# Designing a minibinder for a bacterial VWFA domain-containing protein

A methionine, flanked by threonine and aspartate, lies midway along a strand of the target, a bacterial VWFA domain-containing protein. That strand and a neighboring helix form the site for a 64-residue minibinder. All structures and binding outcomes here are computed, and none has been measured.

Target sequence: MSFLNLALTKDFIFVLSDGQITENEQAIRTHFKKFYVSPNGFLVGITGFHKISEEILVQLHYQPQLMPLEAQEFLLSALLRYKDKRYGLTKKVAYNAVIAFFNNGQPQARTYHMEEGKLSTMDYLGSSLISFPPDDIDFDPNKLISTYLKDGQSLLPKIQLLQRNALYRIAESSKTVNKTVFQEVIKKETQP

Starting binder: DPDKRRYIIEFARKRNLPGGRYAEIYRVSDEDGDVVLLVVIYYDDDDNVLAVRRFDLDRRRRRR

A model of the two together, with the target as the first chain:
């Protein structure tokens, strides 16, 4: 399990993940980056099964020319290729993914959940908070982040801090999330 | 939430093509269970993706 969080805002898309990979209740990696940010202004995050995450994120890394909609098409086909994979498990592997970018000046994302060979998706248009939390916490990280925004009436300069604080709170409670921070920002492109 | 749309993508069938190529056909259903889109992924004989095609079945765009 893992933590991945996206904050989609008017001018920026913020992404954060922890670094832990857990197998058989043991941390087998501590510095695994769970997302890729493209020079062409999109991000892809993948959690839930590290072999799939690593394979797809490496493929994206070696295709820096992909534009956001091309990457969305690539990601769909890549995720579906693993629909029947088990990697020695009795059940087909489950995993989550997200792609996010600005389209015509509006932030948008699509999330994906693979389970039992079926891929469910959710589209987000406009400002949003999106999380893939571990399954061993009893609170909603998005609620934690949004509560701090309301209280301070602070906006964009503090979102990275709020994301890190949510991660630290999760790491105190979860066996599958560490305090290693990977964090990046996509700025809305200003060209006409 | 009116700004969120949920879909289910399920494998429907595989179609073999000449030269060891093939296509996988997926049904895309909305929240009501209606199939609104077909996605077809074409592969070469080495399992590389050749193309992804979409066939929009959404009846909300129907004209009279």
């Amino acid at each position: 399990m893992s933590f991945l969080n996206l904050a989609l805002t008017k001018d920026f898309i913020f992404v954060l993940s922890d670094g832990q990979i857990t197998e058989n209740e043991q941390a087998i990696r501590t510095h695994f980056k769970k997302f890729y940010v493209s020079p062409n202004g999109f991000l892809v995050g993948i959690t839930g099964f590290h072999k799939i995450s690593e394979e797809i994120l490496v493929q994206l890394h070696y295709q820096p020319q992909l534009m956001p909609l091309e990457a969305q098409e690539f990601l769909l086909s890549a995720l579906l290729r693993y629909k029947d994979k088990r990697y020695g498990l009795t059940k087909k592997v489950a995993y989550n993914a997200v792609i996010a970018f600005f389209n015509n000046g509006q932030p948008q994302a699509r999330t994906y959940h693979m389970e039992e060979g079926k891929l469910s998706t959710m589209d987000y248009l406009g400002s949003s908070l999106i999380s893939f939390p571990p399954d061993d916490i009893d609170f909603d990280p998005n609620k934690l982040i949004s509560t701090y925004l309301k209280d301070g009436q602070s906006l964009l300069p503090k979102i990275q801090l709020l994301q890190r604080n949510a991660l630290y709170r999760i790491a105190e409670s979860s066996k599958t999330v560490n305090k290693t921070v990977f964090q990046e920002v996509i700025k809305k492109e200003t060209q006409p | 939430d009116p700004d969120k749309r949920r879909y289910i993508i399920e494998f429907a069938r595989k179609r073999n093509l000449p030269g060891g190529r093939y296509a996988e056909i997926y049904r895309v259903s909305d929240e009501d269970g209606d199939v609104v889109l077909l996605v077809v992924i074409y592969y070469d004989d080495d399992d590389n993706v050749l193309a992804v095609r979409r066939f929009d079945l959404d009846r909300r765009r129907r004209r009279r």

The binder's first strand pairs with target strand K118–L125, while its other strands face the helix spanning target E73–R81 and nearby loop residue K83. Each variant mutates the baseline, the best binder so far.

1. Are R5W and R54Y bad news for predicted binding? Result: Yes, it suffers badly. In the baseline, R5 on the first strand shares a backbone hydrogen bond with target D123, and R54 on the fourth forms a salt bridge with target E73. Tyrosine cannot supply that charge, but the variant has no reliable pose, and either mutation could be responsible.

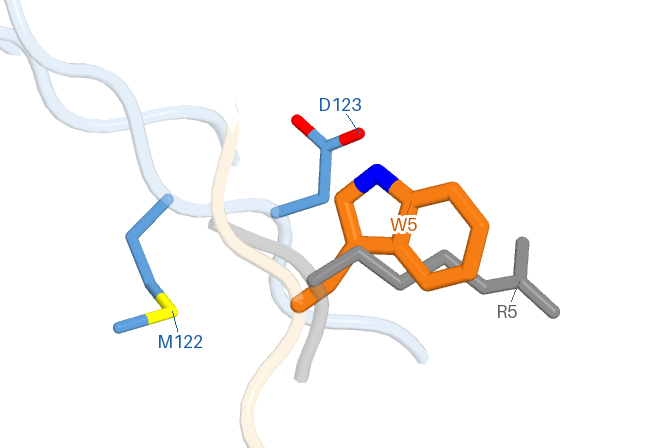
R5W is overlaid on the earlier pose near target M122 and D123, with the old side chain gray, the new one orange and target residues blue. In every panel, a dashed line is a polar contact in that particular model; some don't hold up in repeat predictions, and the text doesn't count them.

2. True or false: D3N with R53K strengthens predicted binding. Result: False; it is essentially unchanged. Loop residue D3 only grazes the target, whereas N3 makes a backbone hydrogen bond with target L125. Position 53 has no consistent contact either way. The added bond is not enough to displace the baseline.

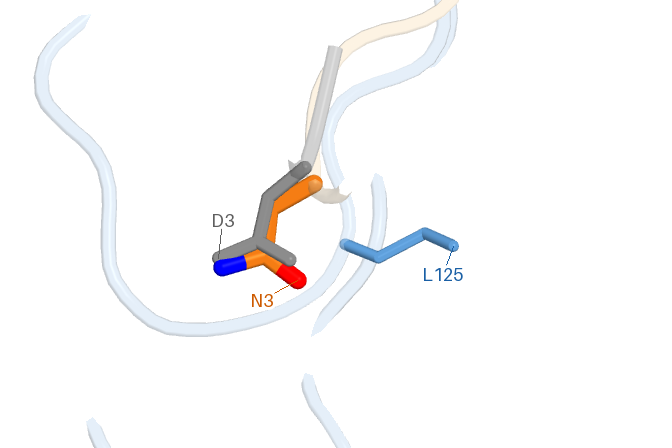
D3N is shown beside target L125.

3. Up, down or flat: how do D3N and K4R affect predicted binding? Result: Up, and both are kept. N3 bonds to the backbone of target L125 and now also rests against that residue. R4 retains the lysine's contact with target Y124 but loses M122. Comparison with variant 2 suggests that arginine helps, perhaps by settling this end of the strand, though it is never tested alone.

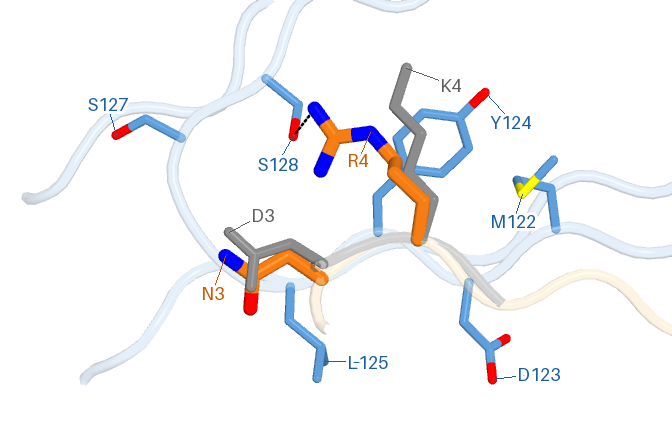
K4R and D3N are shown with target M122–L125, S127 and S128.

4. True or false: R6A with F11Q weakens predicted binding. Result: True, by a wide margin. Position 6 still touches target M122, Q11 touches and hydrogen-bonds to target K83, and binder I8 gains contact with target K118. These contacts do not explain the drop, although both replacements offer less nonpolar surface to bury.

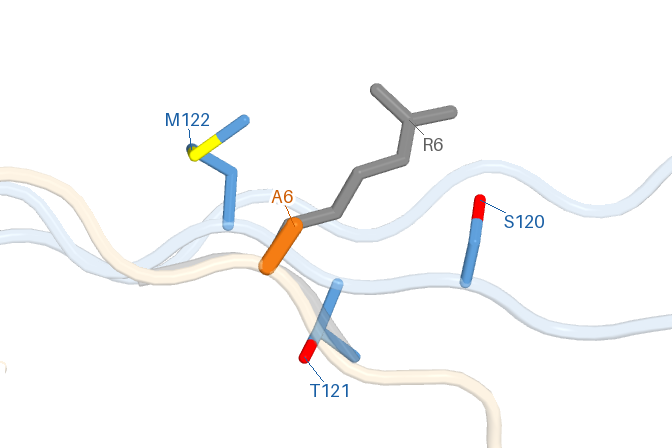
R6A is shown with target S120, T121 and M122.

5. True or false: F11L with Y43R boosts predicted affinity. Result: False; it falls steeply. Leucine hardly reaches target K83, where F11 packs well. On the third strand, Y43 only brushes target R81; R43 hydrogen-bonds to the backbone of target S77 but brings positive charge near R81, probably causing repulsion. Binder I8 gains contact with target S120, while binder E10 loses its salt bridge to target K118.

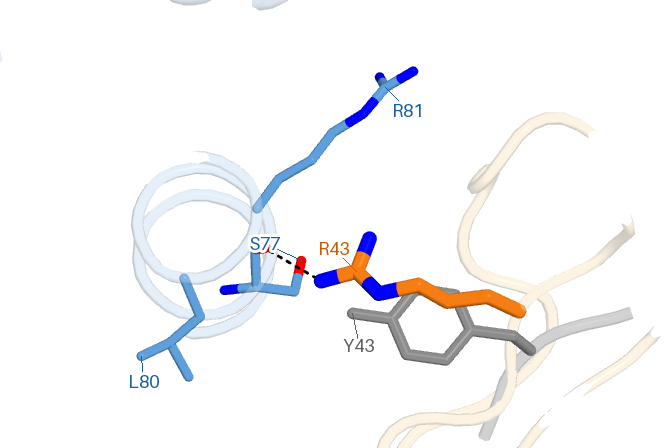
Y43R is shown with target S77, L80 and R81.

6. Do I9N and D47E spell trouble for predicted binding? Result: Yes, serious trouble, with no dependable pose. Baseline I9 pairs with the backbone of target L119 and nestles against target L80 and L119, a greasy patch that probably suits asparagine poorly. Loop residue D47 makes a backbone hydrogen bond to target R81, and its mutation may also contribute.

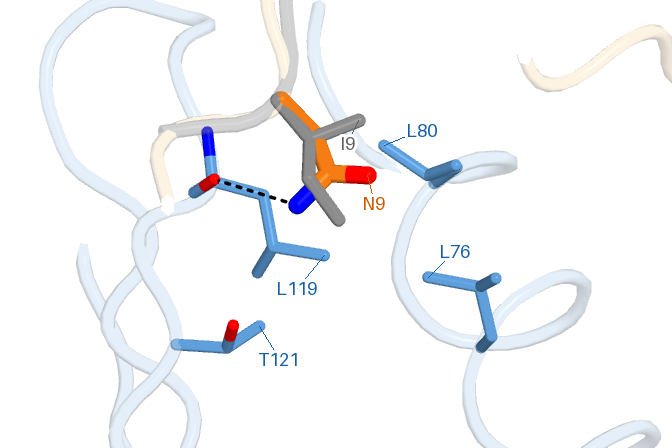
I9N is shown with target L76, L80, L119 and T121.

7. True or false: N3S, E10R and R54H together strengthen predicted binding. Result: False; it gets much weaker, and the pose is uncertain. The mutations alter the residue touching target L125, reverse the charge facing target K118 and shorten the partner of target E73. Disrupted salt bridges are a plausible cause.

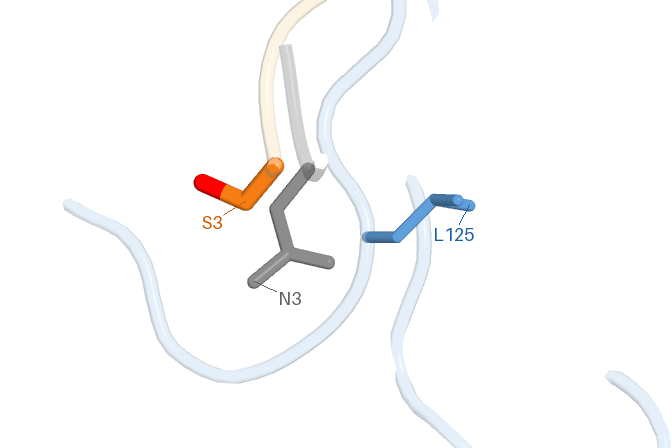
N3S is shown beside target L125.

8. Which way does predicted binding move with F11L and R54E? Result: Sharply down, without a trustworthy pose. The ring against target K83 is gone, and a negative side chain replaces the positive partner of target E73. Lost packing and repulsion could both matter.

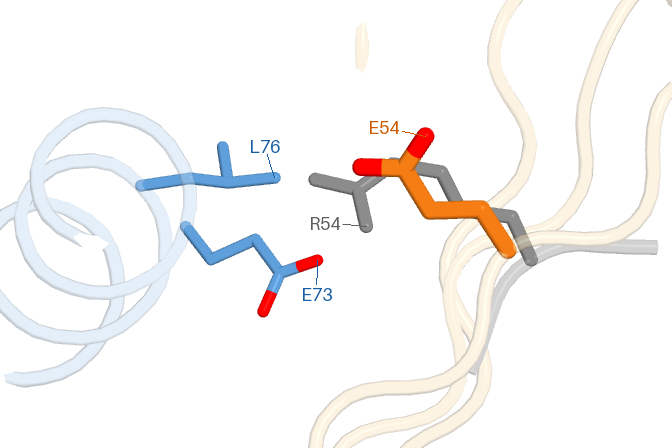
R54E is shown with target E73 and L76.

9. True or false: R5K, Y7G and D47M make a weaker binder in the model. Result: False; binding barely shifts, and the baseline stays. K5 and G7 preserve backbone pairing with target D123 and T121, G7 adds a further backbone bond to T121, and M47 keeps the bond to target R81. Main-chain contacts can survive very different side chains, which may explain the tolerance.

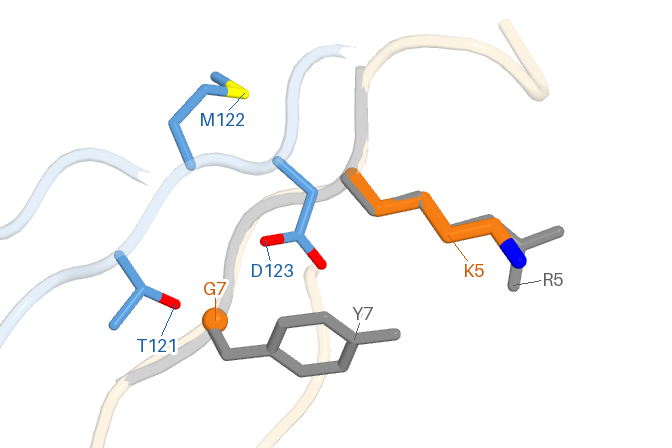
Y7G and R5K are shown with target T121, M122 and D123.

10. True or false: R5M, E10A and E24Q raise expected affinity. Result: False; it drops greatly, and no convincing pose emerges. R5M changes a residue paired with target D123. The other mutations remove the negative charges facing target K118 and, from the second strand, K83. Those salt bridges may help hold the binder in place.

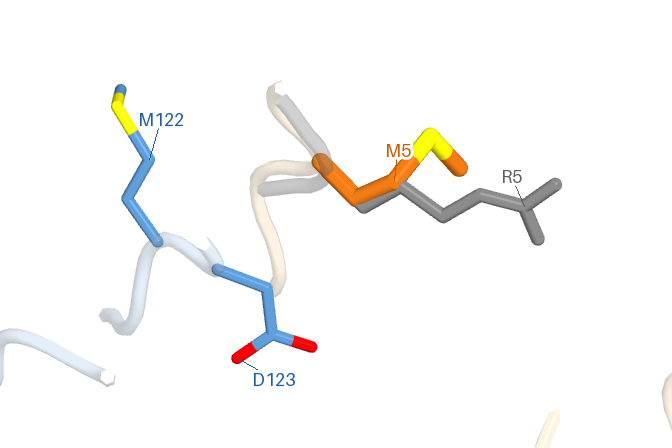
R5M is shown with target M122 and D123.

11. Are F11Y and Y26R bad news for modelled binding? Result: Yes, very bad, and the pose is unresolved. Baseline Y26, on the second strand, lies against target L80 and K83 and hydrogen-bonds to K83. Arginine would put like charge beside that lysine, while F11Y adds a hydroxyl to another ring touching it. Their effects cannot be separated.

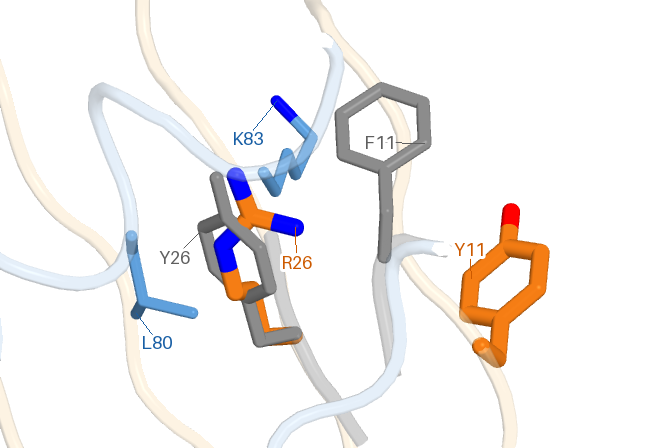
Y26R and F11Y are overlaid on the earlier pose near target L80 and K83.

12. True or false: I8V with R60S strengthens predicted binding. Result: False; it stays about the same, so neither is kept. Both I8 and V8 merely skim target L119 and S120, and loop position 60 has no lasting contact. There seems to be little here to gain or lose.

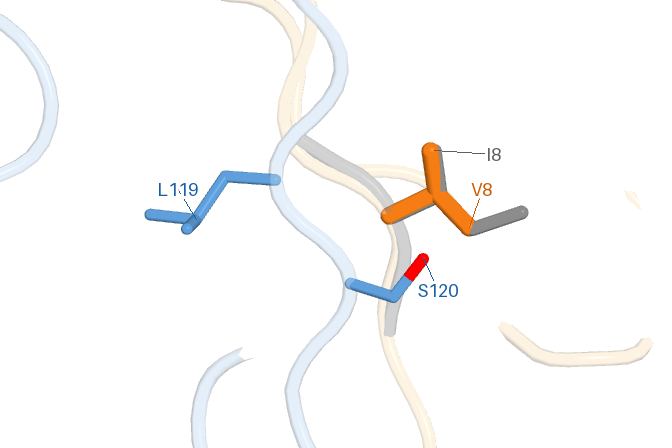
I8V is shown with target L119 and S120.

13. Up, down or flat: where do R6I, I8L and F11K take predicted binding? Result: Far down, with no credible pose. The first two alter side chains near target M122 and S120. The third replaces the ring against target K83 with a like charge, a likely but unproven culprit.

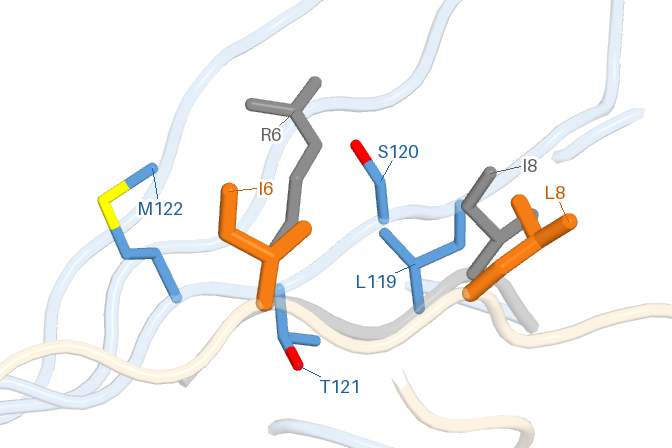
R6I and I8L are shown with target L119–M122.

14. True or false: R5K with Y7H lowers predicted affinity. Result: False, it rises, and both join the baseline. Backbone bonds to target D123 and T121 persist, so the contacts offer no explanation. R5K also appears in the neutral variant 9, which hints at a role for histidine without isolating it.

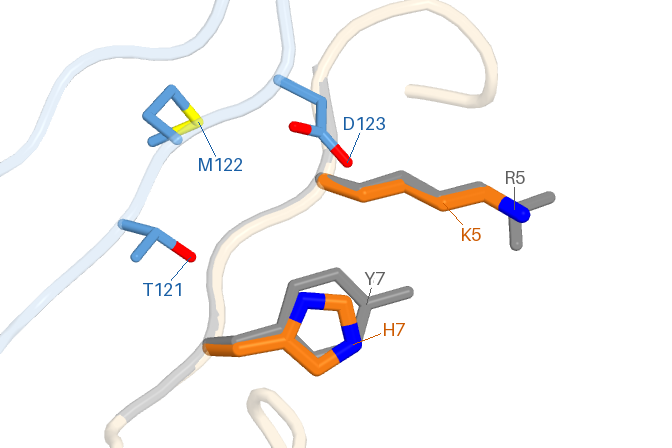
Y7H and R5K are shown with target T121, M122 and D123.

15. True or false: R4K, H7Y and R54H boost predicted affinity. Result: False; it goes down. The two reversions keep their contacts with target Y124 and T121, while H54 makes a hydrogen bond to target E73 in place of the salt bridge. Mostly neutral histidine may be a poorer partner, but the reversions could also carry a cost.

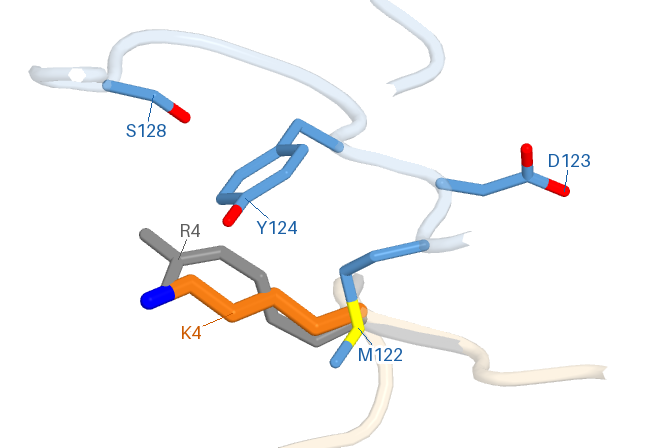
R4K is shown with target M122, D123, Y124 and S128.

16. Do R6F and N16D harm predicted binding? Result: No, they are about neutral, and the baseline stands. Where R6 touches target M122, the phenylalanine ring covers S120 too. Position 16 stays out of steady contact. Broader packing brings no clear benefit in this pairing.

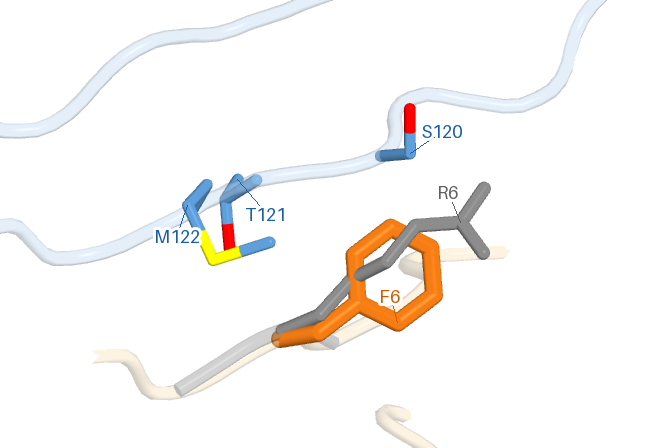
R6F is shown with target S120, T121 and M122.

17. True or false: R6F, V39L and D58P strengthen predicted binding. Result: True, it improves, and all three are kept. F6 again spans target S120 and M122. On the third strand, V39 scarcely reaches target L76, but the longer leucine packs against it. Loop position 58 makes no regular contact before or after. Better hydrophobic filling is a reasonable explanation, though proline could help by stiffening the loop.

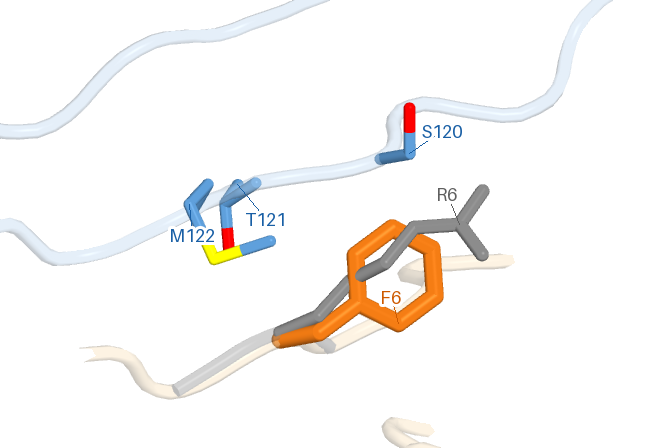
R6F is shown against target S120, T121 and M122.

18. Up, down or flat: how do F11E and L39P affect predicted binding? Result: Steeply down, leaving the pose in doubt. Glutamate could attract target K83 but lacks the ring that lies against it. Proline removes the leucine touching target L76 and, having no backbone NH, may disrupt the third strand.

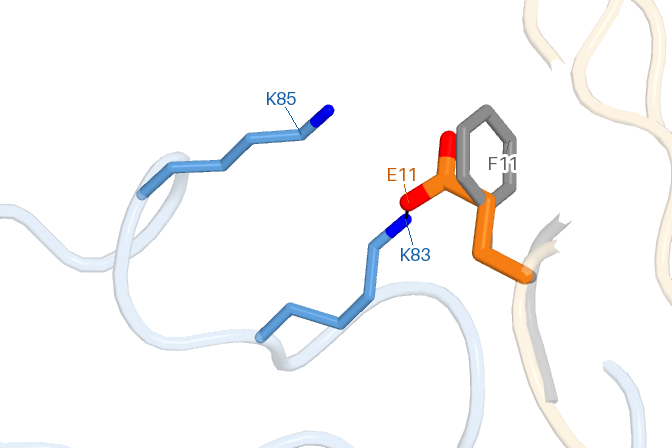
F11E is shown with target K83 and K85.

The best design is variant 17, predicted to bind far better than the start. It carries D3N, K4R, R5K, R6F, Y7H, V39L and D58P, and its confidently modelled interface also includes a hydrogen bond from binder R4 to target S128.

Final binder: DPNRKFHIIEFARKRNLPGGRYAEIYRVSDEDGDVVLLLVIYYDDDDNVLAVRRFDLPRRRRRR

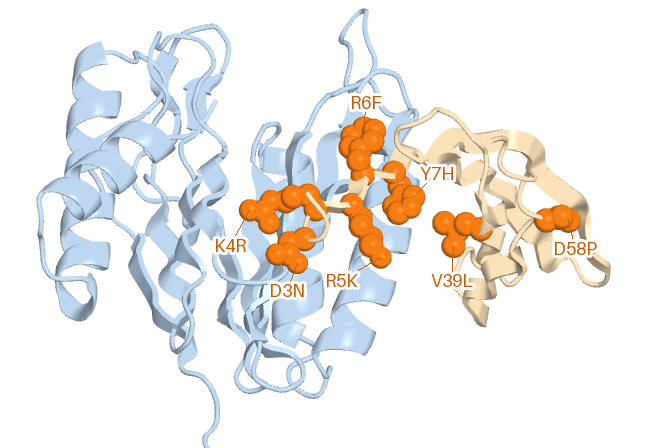
The final complex shows the target in pale blue, the binder in pale orange and side chains that differ from the start as orange spheres.

The predictions favor a binder whose N3, K5, H7 and I9 pair backbone to backbone with target L125, D123, T121 and L119, with R4 alongside target Y124. They favor nonpolar side chains at binder positions 6, 9, 39 and 41, against target M122, L80 and L119, L76, and S77, respectively. Around target K83, they favor the rings of binder F11 and Y26; every variant replacing F11 fares far worse, though always with other mutations present.

They also favor opposite charges: binder E10 for target K118, E24 for K83, and R54 for E73. The changes to avoid, judging from these combined mutations, are removing or reversing those charges, adding positive charge beside target R81 or K83, making position 9 polar, and putting proline in the third strand.